Mutating a minibinder against a TUDOR domain-containing protein

The target was the hypervirulence associated protein TUDOR domain-containing protein.

Target sequence: MAKYRKGSRVAWNWGNGQGEGKVDSVHTDRVEKTIKGRKQSRNGTDDNPAYVLVQEDGTTVLKLESELEKA

Starting binder: SSSEEEQERIAKAIIKEAKKAERSIKKQAKKASKSEKKKLIKKVDSYFSQLGDILANQPKLAKQAAKLLDKFQALAEKLNKN

In silico complex, binder last:
Amino acid sequence: MAKYRKGSRVAWNWGNGQGEGKVDSVHTDRVEKTIKGRKQSRNGTDDNPAYVLVQEDGTTVLKLESELEKA
Amino acid sequence: SSSEEEQERIAKAIIKEAKKAERSIKKQAKKASKSEKKKLIKKVDSYFSQLGDILANQPKLAKQAAKLLDKFQALAEKLNKN
Repeated sequence: MAKYRKGSRVAWNWGNGQGEGKVDSVHTDRVEKTIKGRKQSRNGTDDNPAYVLVQEDGTTVLKLESELEKA
Repeated sequence: SSSEEEQERIAKAIIKEAKKAERSIKKQAKKASKSEKKKLIKKVDSYFSQLGDILANQPKLAKQAAKLLDKFQALAEKLNKN
């Protein structure tokens, strides 16, 4: 079961800081999006779904549930 | 150095390591068993995540990150076809 739902705010660590975004959709299979002109994909599963996240500037980010924490 | 300069240095290091990993994973994938492929897929997913962050947050490095994302996409497709 997905830990976060559409509209939830989440955060993830990278480098020495964090990214933040809002859940747009949740996928338990392969999800593919064009992000800044490039195709990106992540493999969601029932145990670790893939999340389509939207940042404040409109940028889409793909993350797996295991990478996220509640913002 | 500033927090932003440190983040850029980390991103450059990630790109350097991702280039090496792409070559290594490509070679390993040719003869990988099913269990070895699962481990390789996890490595690919980790690099996808890190490169995606660079693409989103490091404009000076975005082109390099995008090219590596394309290469890791191809690896992911190859690893998932068996």

All structures and binding changes described here were predicted by computer, and none was measured.

Trial 1. The binder received Gln58→Asn in a loop and Leu69→Lys in helix 3. Gln58 had rested against target Trp14, and Leu69 against target Gln40. With both mutations present, the predicted hold loosened, and the starting design remained the running best. The variant could not be placed reliably on the target, so no contacts explained the loss.

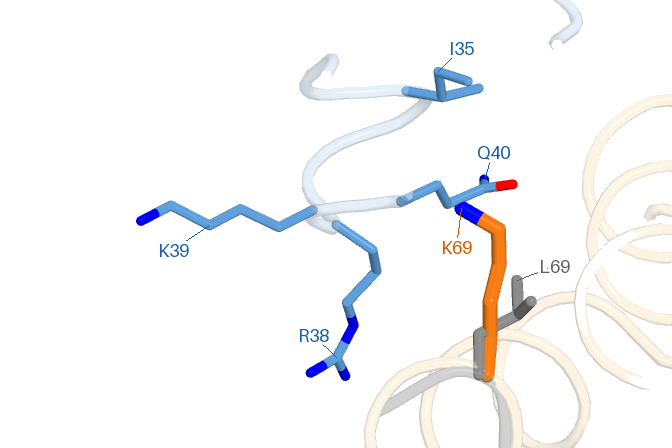
Leu69→Lys laid onto the earlier design's pose, with the old side chain gray, the new one orange, and target Ile35, Arg38, Lys39 and Gln40 blue. Throughout, dashed lines are the polar contacts of just the one model drawn; only those that persist from model to model count as bonds in the text.

Trial 2. Gln58→Glu changed the loop residue beside target Trp14, and Ala66→Gly the helix 3 residue against target Arg38. The computed call was that binding went up sharply, making this the running best. Glu58 kept the Trp14 contact, while Gly66 only grazed Arg38. Binder Phe48 and Leu55 gained packing against target Gln40 and Arg38, respectively, and binder Asn57 hydrogen-bonded to target Gln55. Removing a methyl group may have let the helices settle differently, but neither mutation was tested alone.

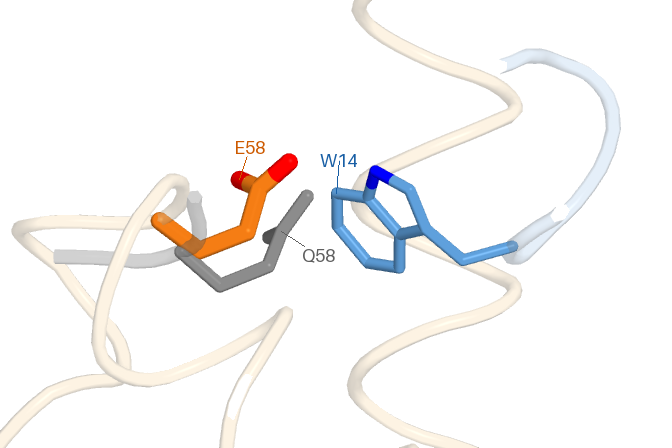
Gln58→Glu beside target Trp14.

Trial 3. Gln7→Ser, Asp53→Glu, Leu69→Thr and Gln73→His spanned all three helices. Gln7 had hydrogen-bonded to the target backbone at Trp14 and Asn16. Asp53 had engaged target Trp12, Trp14 and Lys63, Leu69 target Gln40, and Gln73 target Ser41. For this set, predicted binding got much worse. Glu53 preserved its position's contacts and Thr69 and His73 found packing, but the hydrogen bonds from positions 7 and 73 vanished. Serine was probably too short to anchor helix 1, where binder Ile10 also lost its packing.

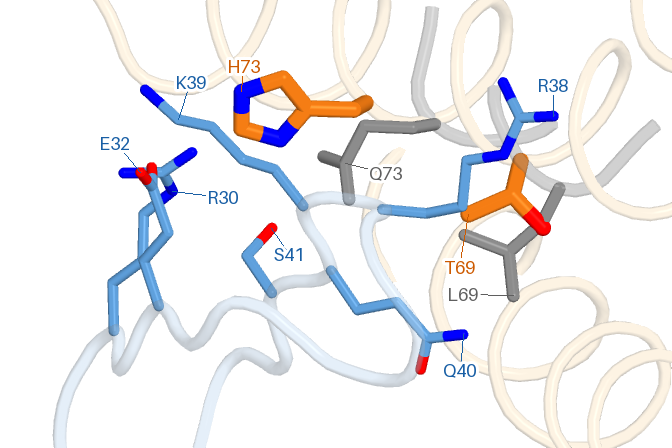
Gln73→His and Leu69→Thr with target Arg30, Glu32 and Arg38 through Ser41.

Trial 4. Helix 3 received Lys67→Ala and Gln73→Lys. Lys67 had only brushed target Arg38, whereas Gln73 had hydrogen-bonded to the backbone and side chain of target Ser41. The expected effect on affinity was strongly detrimental. Ala67 stayed marginal and Lys73 found no stable partner. Binder Phe48 lost its packing, and binder Glu77 its salt bridge to target Arg30. Giving up these contacts with nothing in return was the likely cost.

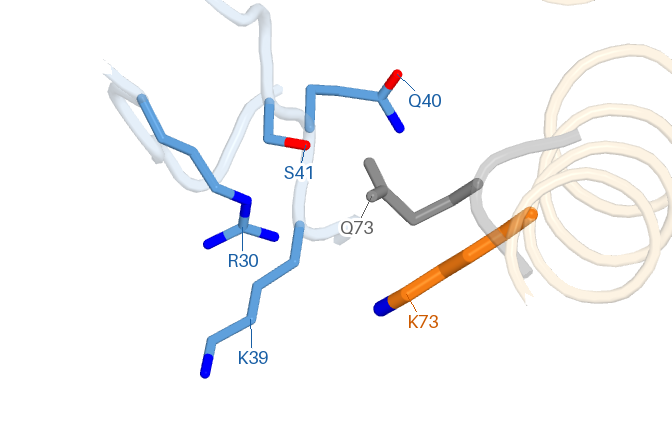
Gln73→Lys near target Arg30, Lys39, Gln40 and Ser41.

Trial 5. Leu55→Phe enlarged a helix 2 residue lying against target Lys36 and Arg38, and Glu77→Asp shortened the helix 3 partner of target Arg30. With these mutations, the modelled hold was essentially unchanged, and neither was carried forward. Phe55 additionally reached target Ile35, and Asp77 kept the salt bridge. Both swaps preserved the existing chemistry, which may be why little changed.

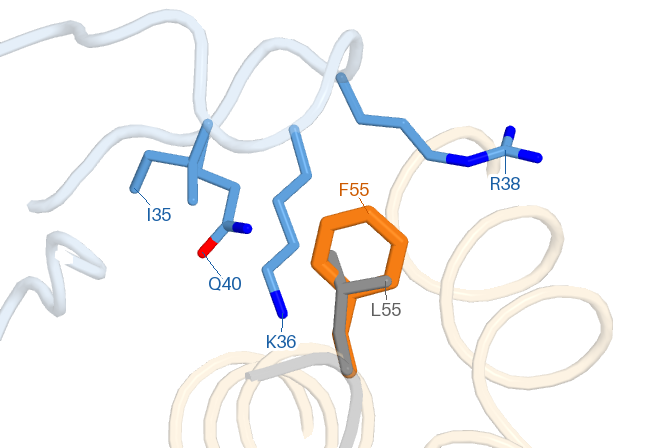
Leu55→Phe with target Ile35, Lys36, Arg38 and Gln40.

Trial 6. Glu6→Leu in helix 1 was paired with Glu77→Asp. Glu6 had scarcely reached target Asn16, while Glu77 had bridged to target Arg30. With this pair in place, the predicted hold tightened, and both joined the running best. Leu6 packed against Asn16, and Asp77 retained the bridge. The added packing was a plausible cause, although the leucine was never tested by itself.

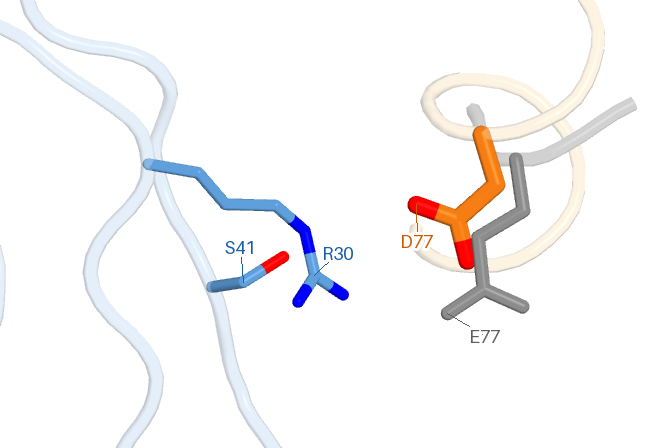
Glu77→Asp beside target Arg30 and Ser41.

Trial 7. Gln7→Asn and Leu55→Ala shortened two side chains. Gln7 had held the target's Trp14 to Asn16 stretch, and Leu55 had leaned on target Lys36 and Arg38. The prediction here was that binding fell steeply. Asn7 kept the hydrogen bond to the Asn16 backbone but lost the one to Trp14, along with its packing, and Ala55 made no lasting contact. Both probably lacked the necessary reach.

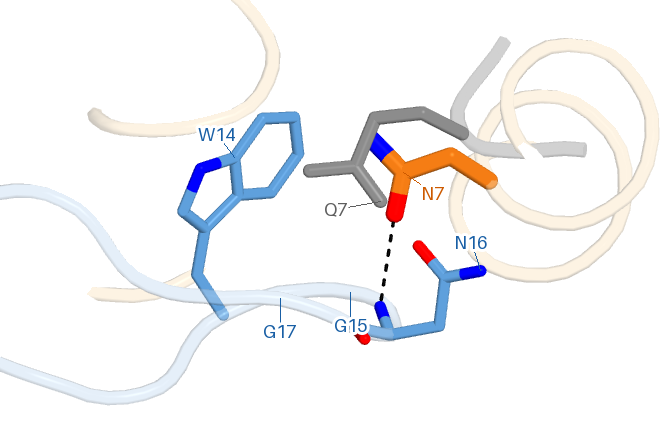
Gln7→Asn with target Trp14, Gly15, Asn16 and Gly17.

Trial 8. Leu6→Met and Leu69→His replaced leucines that had touched target Asn16 and Gln40, respectively. When it came to this pair, modelled binding got worse. Both contacts survived, and His69 added a hydrogen bond to the backbone of target Lys39. However, binder Gln73 lost its bond to the backbone of target Ser41, suggesting that histidine gained its interaction at the expense of a neighbor one helical turn away.

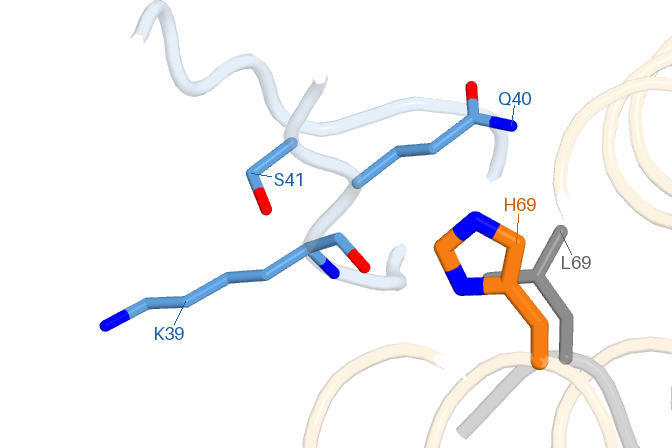
Leu69→His beside target Lys39, Gln40 and Ser41.

Trial 9. Ile10→Trp in helix 1 came with Asp77→Asn. Ile10 had covered target Gly15 and Asn16, and Asp77 had paired with target Arg30. The predicted effect on affinity was very unfavorable. Trp10 shifted its packing to target Trp14 and Gly15, while Asn77 had no steady partner. A neutral amide cannot form a salt bridge, which offered one likely reason, though tryptophan's bulk may also have mattered.

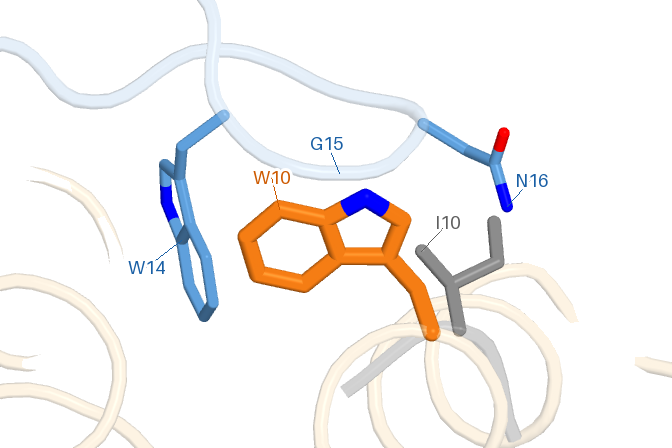
Ile10→Trp with target Trp14, Gly15 and Asn16.

Trial 10. Gln7→Glu and Ala56→Glu introduced two acids. Gln7 had bonded to the target backbone at Trp14 and Asn16, while Ala56 in helix 2 had skimmed target Lys36, Gln55, Thr59 and Val61. With these mutations, the computed hold loosened greatly. Glu56 formed a salt bridge with Lys36, but Glu7 made neither hydrogen bond. Charged glutamate lacks glutamine's hydrogen-bond donor, a loss that probably outweighed the new bridge.

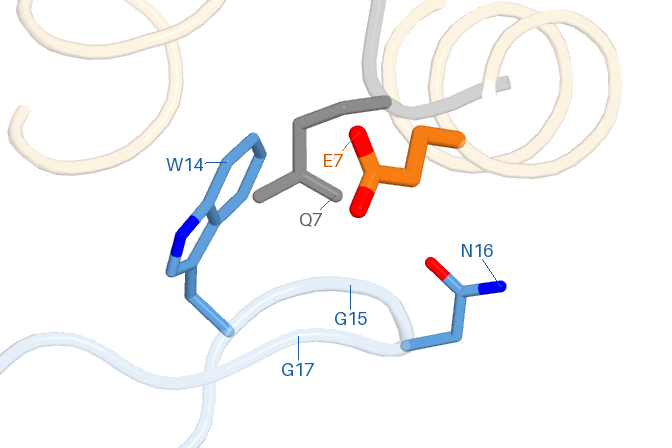
Gln7→Glu near target Trp14, Gly15, Asn16 and Gly17.

Trial 11. Glu58→Ile and Asp70→Leu exchanged acids for hydrophobic residues. Glu58 had lain against target Trp14, and Asp70 in helix 3 had formed a salt bridge with target Arg38. Once both were present, the predicted hold was far weaker. No dependable arrangement of the complex emerged, so blaming the removal of Arg38's acidic partner remained a guess.

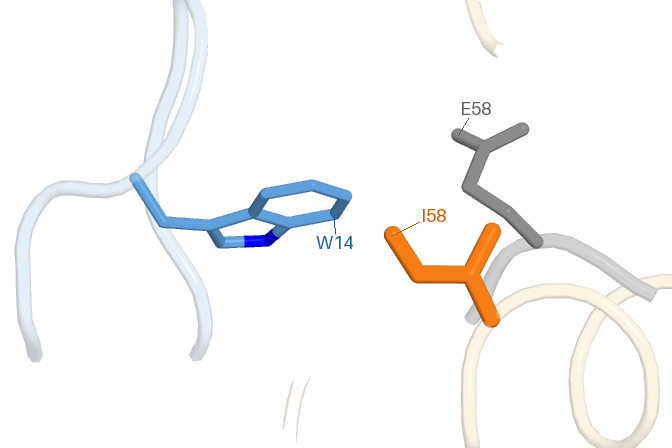
Glu58→Ile laid onto the earlier design's pose, beside target Trp14.

Trial 12. Leu55→Trp and Lys67→Asp both lay near target Arg38. Leu55 had packed against it and target Lys36, while Lys67 had hardly met it. The computed call was a large drop in binding. Trp55 kept the same partners and Asp67 bridged to Arg38, but among other changes binder Leu69 came away from target Gln40. The large ring or the reversed charge may have displaced nearby packing.

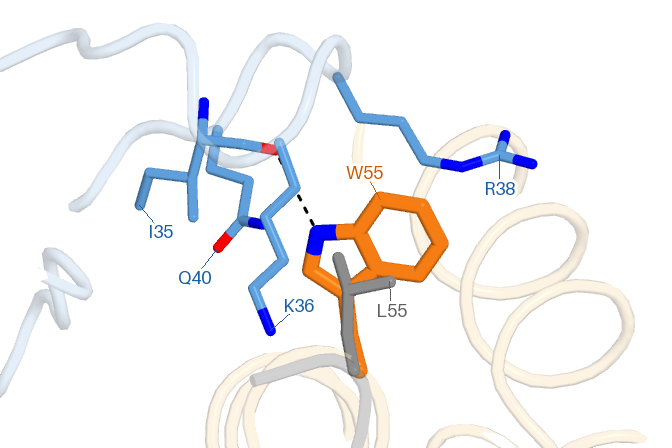
Leu55→Trp with target Ile35, Lys36, Arg38 and Gln40.

Trial 13. Gln7→Thr, Ile10→Thr, Ser49→Glu and Ala56→Asp altered helices 1 and 2. Gln7 and Ile10 had contacted the target's Trp14 to Asn16 stretch, Ser49 had hydrogen-bonded to target Lys63 and Glu67, and Ala56 had sat loosely near target Lys36. For this combination, predicted binding became far worse. The binder's placement was too uncertain to assign contacts. Losing the glutamine and putting an acid near Glu67 were both plausible causes.

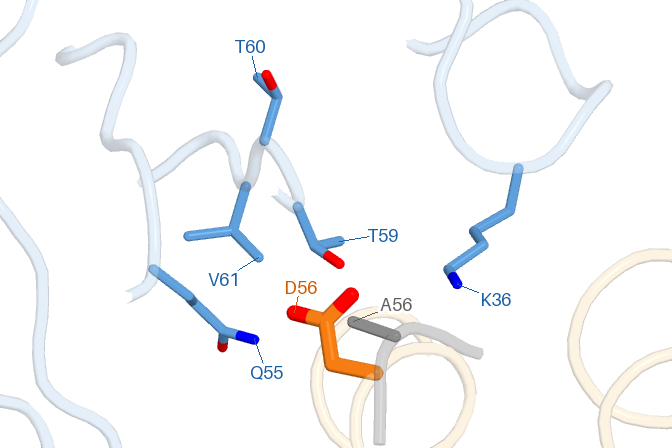
Ala56→Asp laid onto the earlier design's pose, with target Lys36, Gln55, Thr59, Thr60 and Val61.

Trial 14. The binder received Asp53→Asn, Lys63→Glu, Asp70→Glu and Gln73→Thr. Asp53 had formed a salt bridge with the target's Lys63. The binder's own Lys63 had grazed target Arg38, Asp70 had bridged to that arginine, and Gln73 had bonded to target Ser41. The expected effect on affinity was severely detrimental. Positions 63 and 70 behaved as before, but Asn53 traded its salt bridge for a hydrogen bond and Thr73 lost steady contact. Either loss could have contributed.

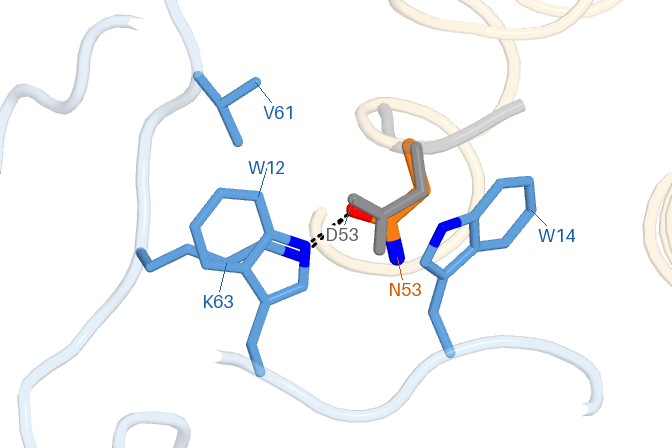
Asp53→Asn with target Trp12, Trp14, Val61 and Lys63.

Trial 15. Helix 2 received Asp45→Met and Ser49→Ala. Asp45 had lightly touched target Arg42 and Leu64, and Ser49 had hydrogen-bonded to target Lys63 and Glu67. With these mutations, the modelled hold loosened sharply. Met45 found no stable partner, and Ala49 made only glancing contacts. Removing the serine hydroxyl was a likely cause, although the two mutations were not separated.

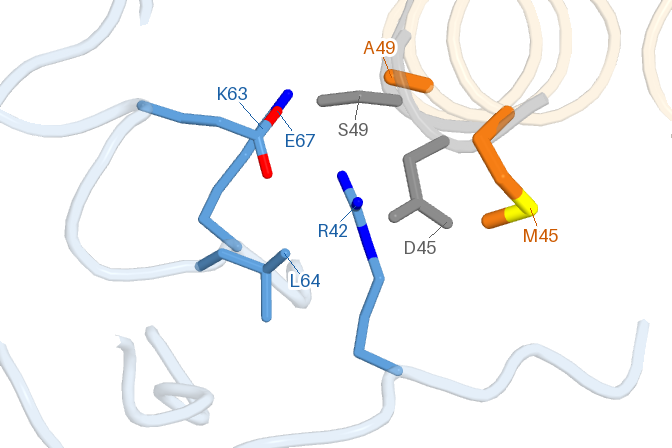
Ser49→Ala and Asp45→Met near target Arg42, Lys63, Leu64 and Glu67.

Trial 16. Phe48→Ser, Leu55→Phe and Ala56→Leu in helix 2 accompanied Gln73→Lys. Phe48 had packed against target Gln40 and Arg42, and Leu55 against target Lys36 and Arg38. Ala56 had made only faint contacts, and Gln73 had bonded to target Ser41. With all four present, the predicted hold tightened, giving a new running best. Ser48 largely withdrew, Phe55 kept its position's partners, and Leu56 reached target Lys36 and Thr59. Lys73 formed a salt bridge with target Glu32 despite the like charge of target Arg30 nearby. Binder Ile41 and Asp45 also engaged target Asn43. Since Lys73 had found no partner in trial 4, its value probably depended on the surrounding mutations.

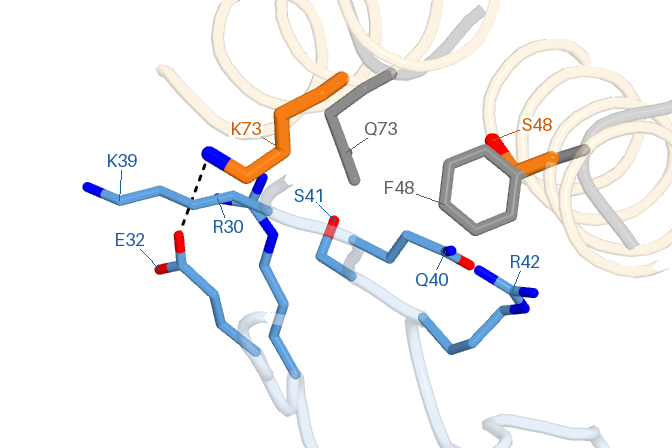
Gln73→Lys and Phe48→Ser with target Arg30, Glu32 and Lys39 through Arg42.

Trial 17. Asp45→Glu, Ser48→Gln, Phe55→Leu and Asp77→Gly were combined. Asp45 had engaged target Arg42 and Asn43, Ser48 had brushed target Gln40 and Arg42, Phe55 had covered target Lys36 and Arg38, and Asp77 had bridged to target Arg30. The predicted call was that binding went far down. Gln48 gained a backbone hydrogen bond to Arg42, but Glu45 lost the bond to Asn43, Leu55 lost Arg38 and Gly77 lost the bridge. These losses probably added up, and glycine may also have destabilized helix 3.

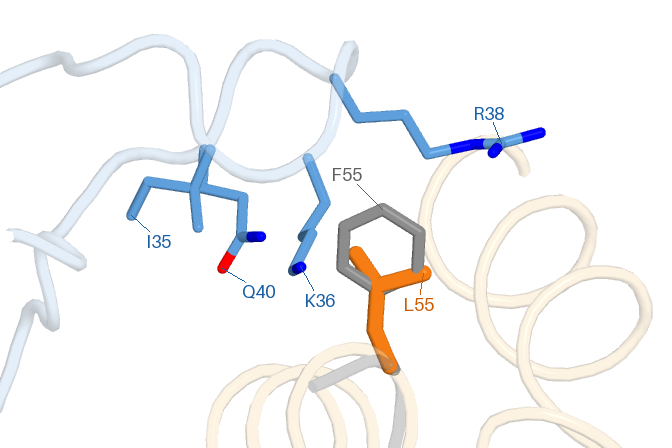
Phe55→Leu with target Ile35, Lys36, Arg38 and Gln40.

The overall best design came from trial 16 and was predicted to bind far better than the start. It carried Gln58→Glu and Ala66→Gly from trial 2, Glu6→Leu and Glu77→Asp from trial 6, and Phe48→Ser, Leu55→Phe, Ala56→Leu and Gln73→Lys from trial 16.

Final binder: SSSEELQERIAKAIIKEAKKAERSIKKQAKKASKSEKKKLIKKVDSYSSQLGDIFLNEPKLAKQAGKLLDKFKALADKLNKN

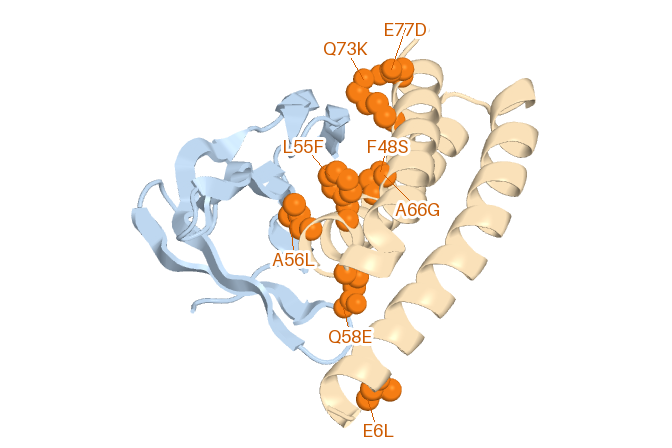
The final complex, with the target pale blue, the binder pale orange and the side chains that differ from the start as orange spheres.

Because mutations always came in groups, the preferences of individual positions remained inferences. On binder helix 1, the predictions favored Gln7, an amide long enough to bond to the target backbone at Trp14 and Asn16, flanked by hydrophobic Leu6 and Ile10. On helix 2, they favored a small hydroxyl at Ser49 for target Lys63 and Glu67, and an acid at position 53 for target Trp12 and Lys63. Leucine or phenylalanine at binder position 55 suited the long side chains of target Lys36 and Arg38, with Leu56 packing alongside in the best design.

In the binder's loop and helix 3, the predictions favored Glu58 together with Gly66, leucine at 69 against target Gln40, and acids at 70 and 77 facing target Arg38 and Arg30. Position 73 appeared to need a polar partner, either target Ser41 for glutamine or, in the right surroundings, target Glu32 for lysine.

The predictions went against designs that shortened or charged binder Gln7, replaced Ser49, neutralized the acids at 53, 70 or 77, or put alanine or tryptophan at 55. A new salt bridge elsewhere did not by itself make up for losing established contacts.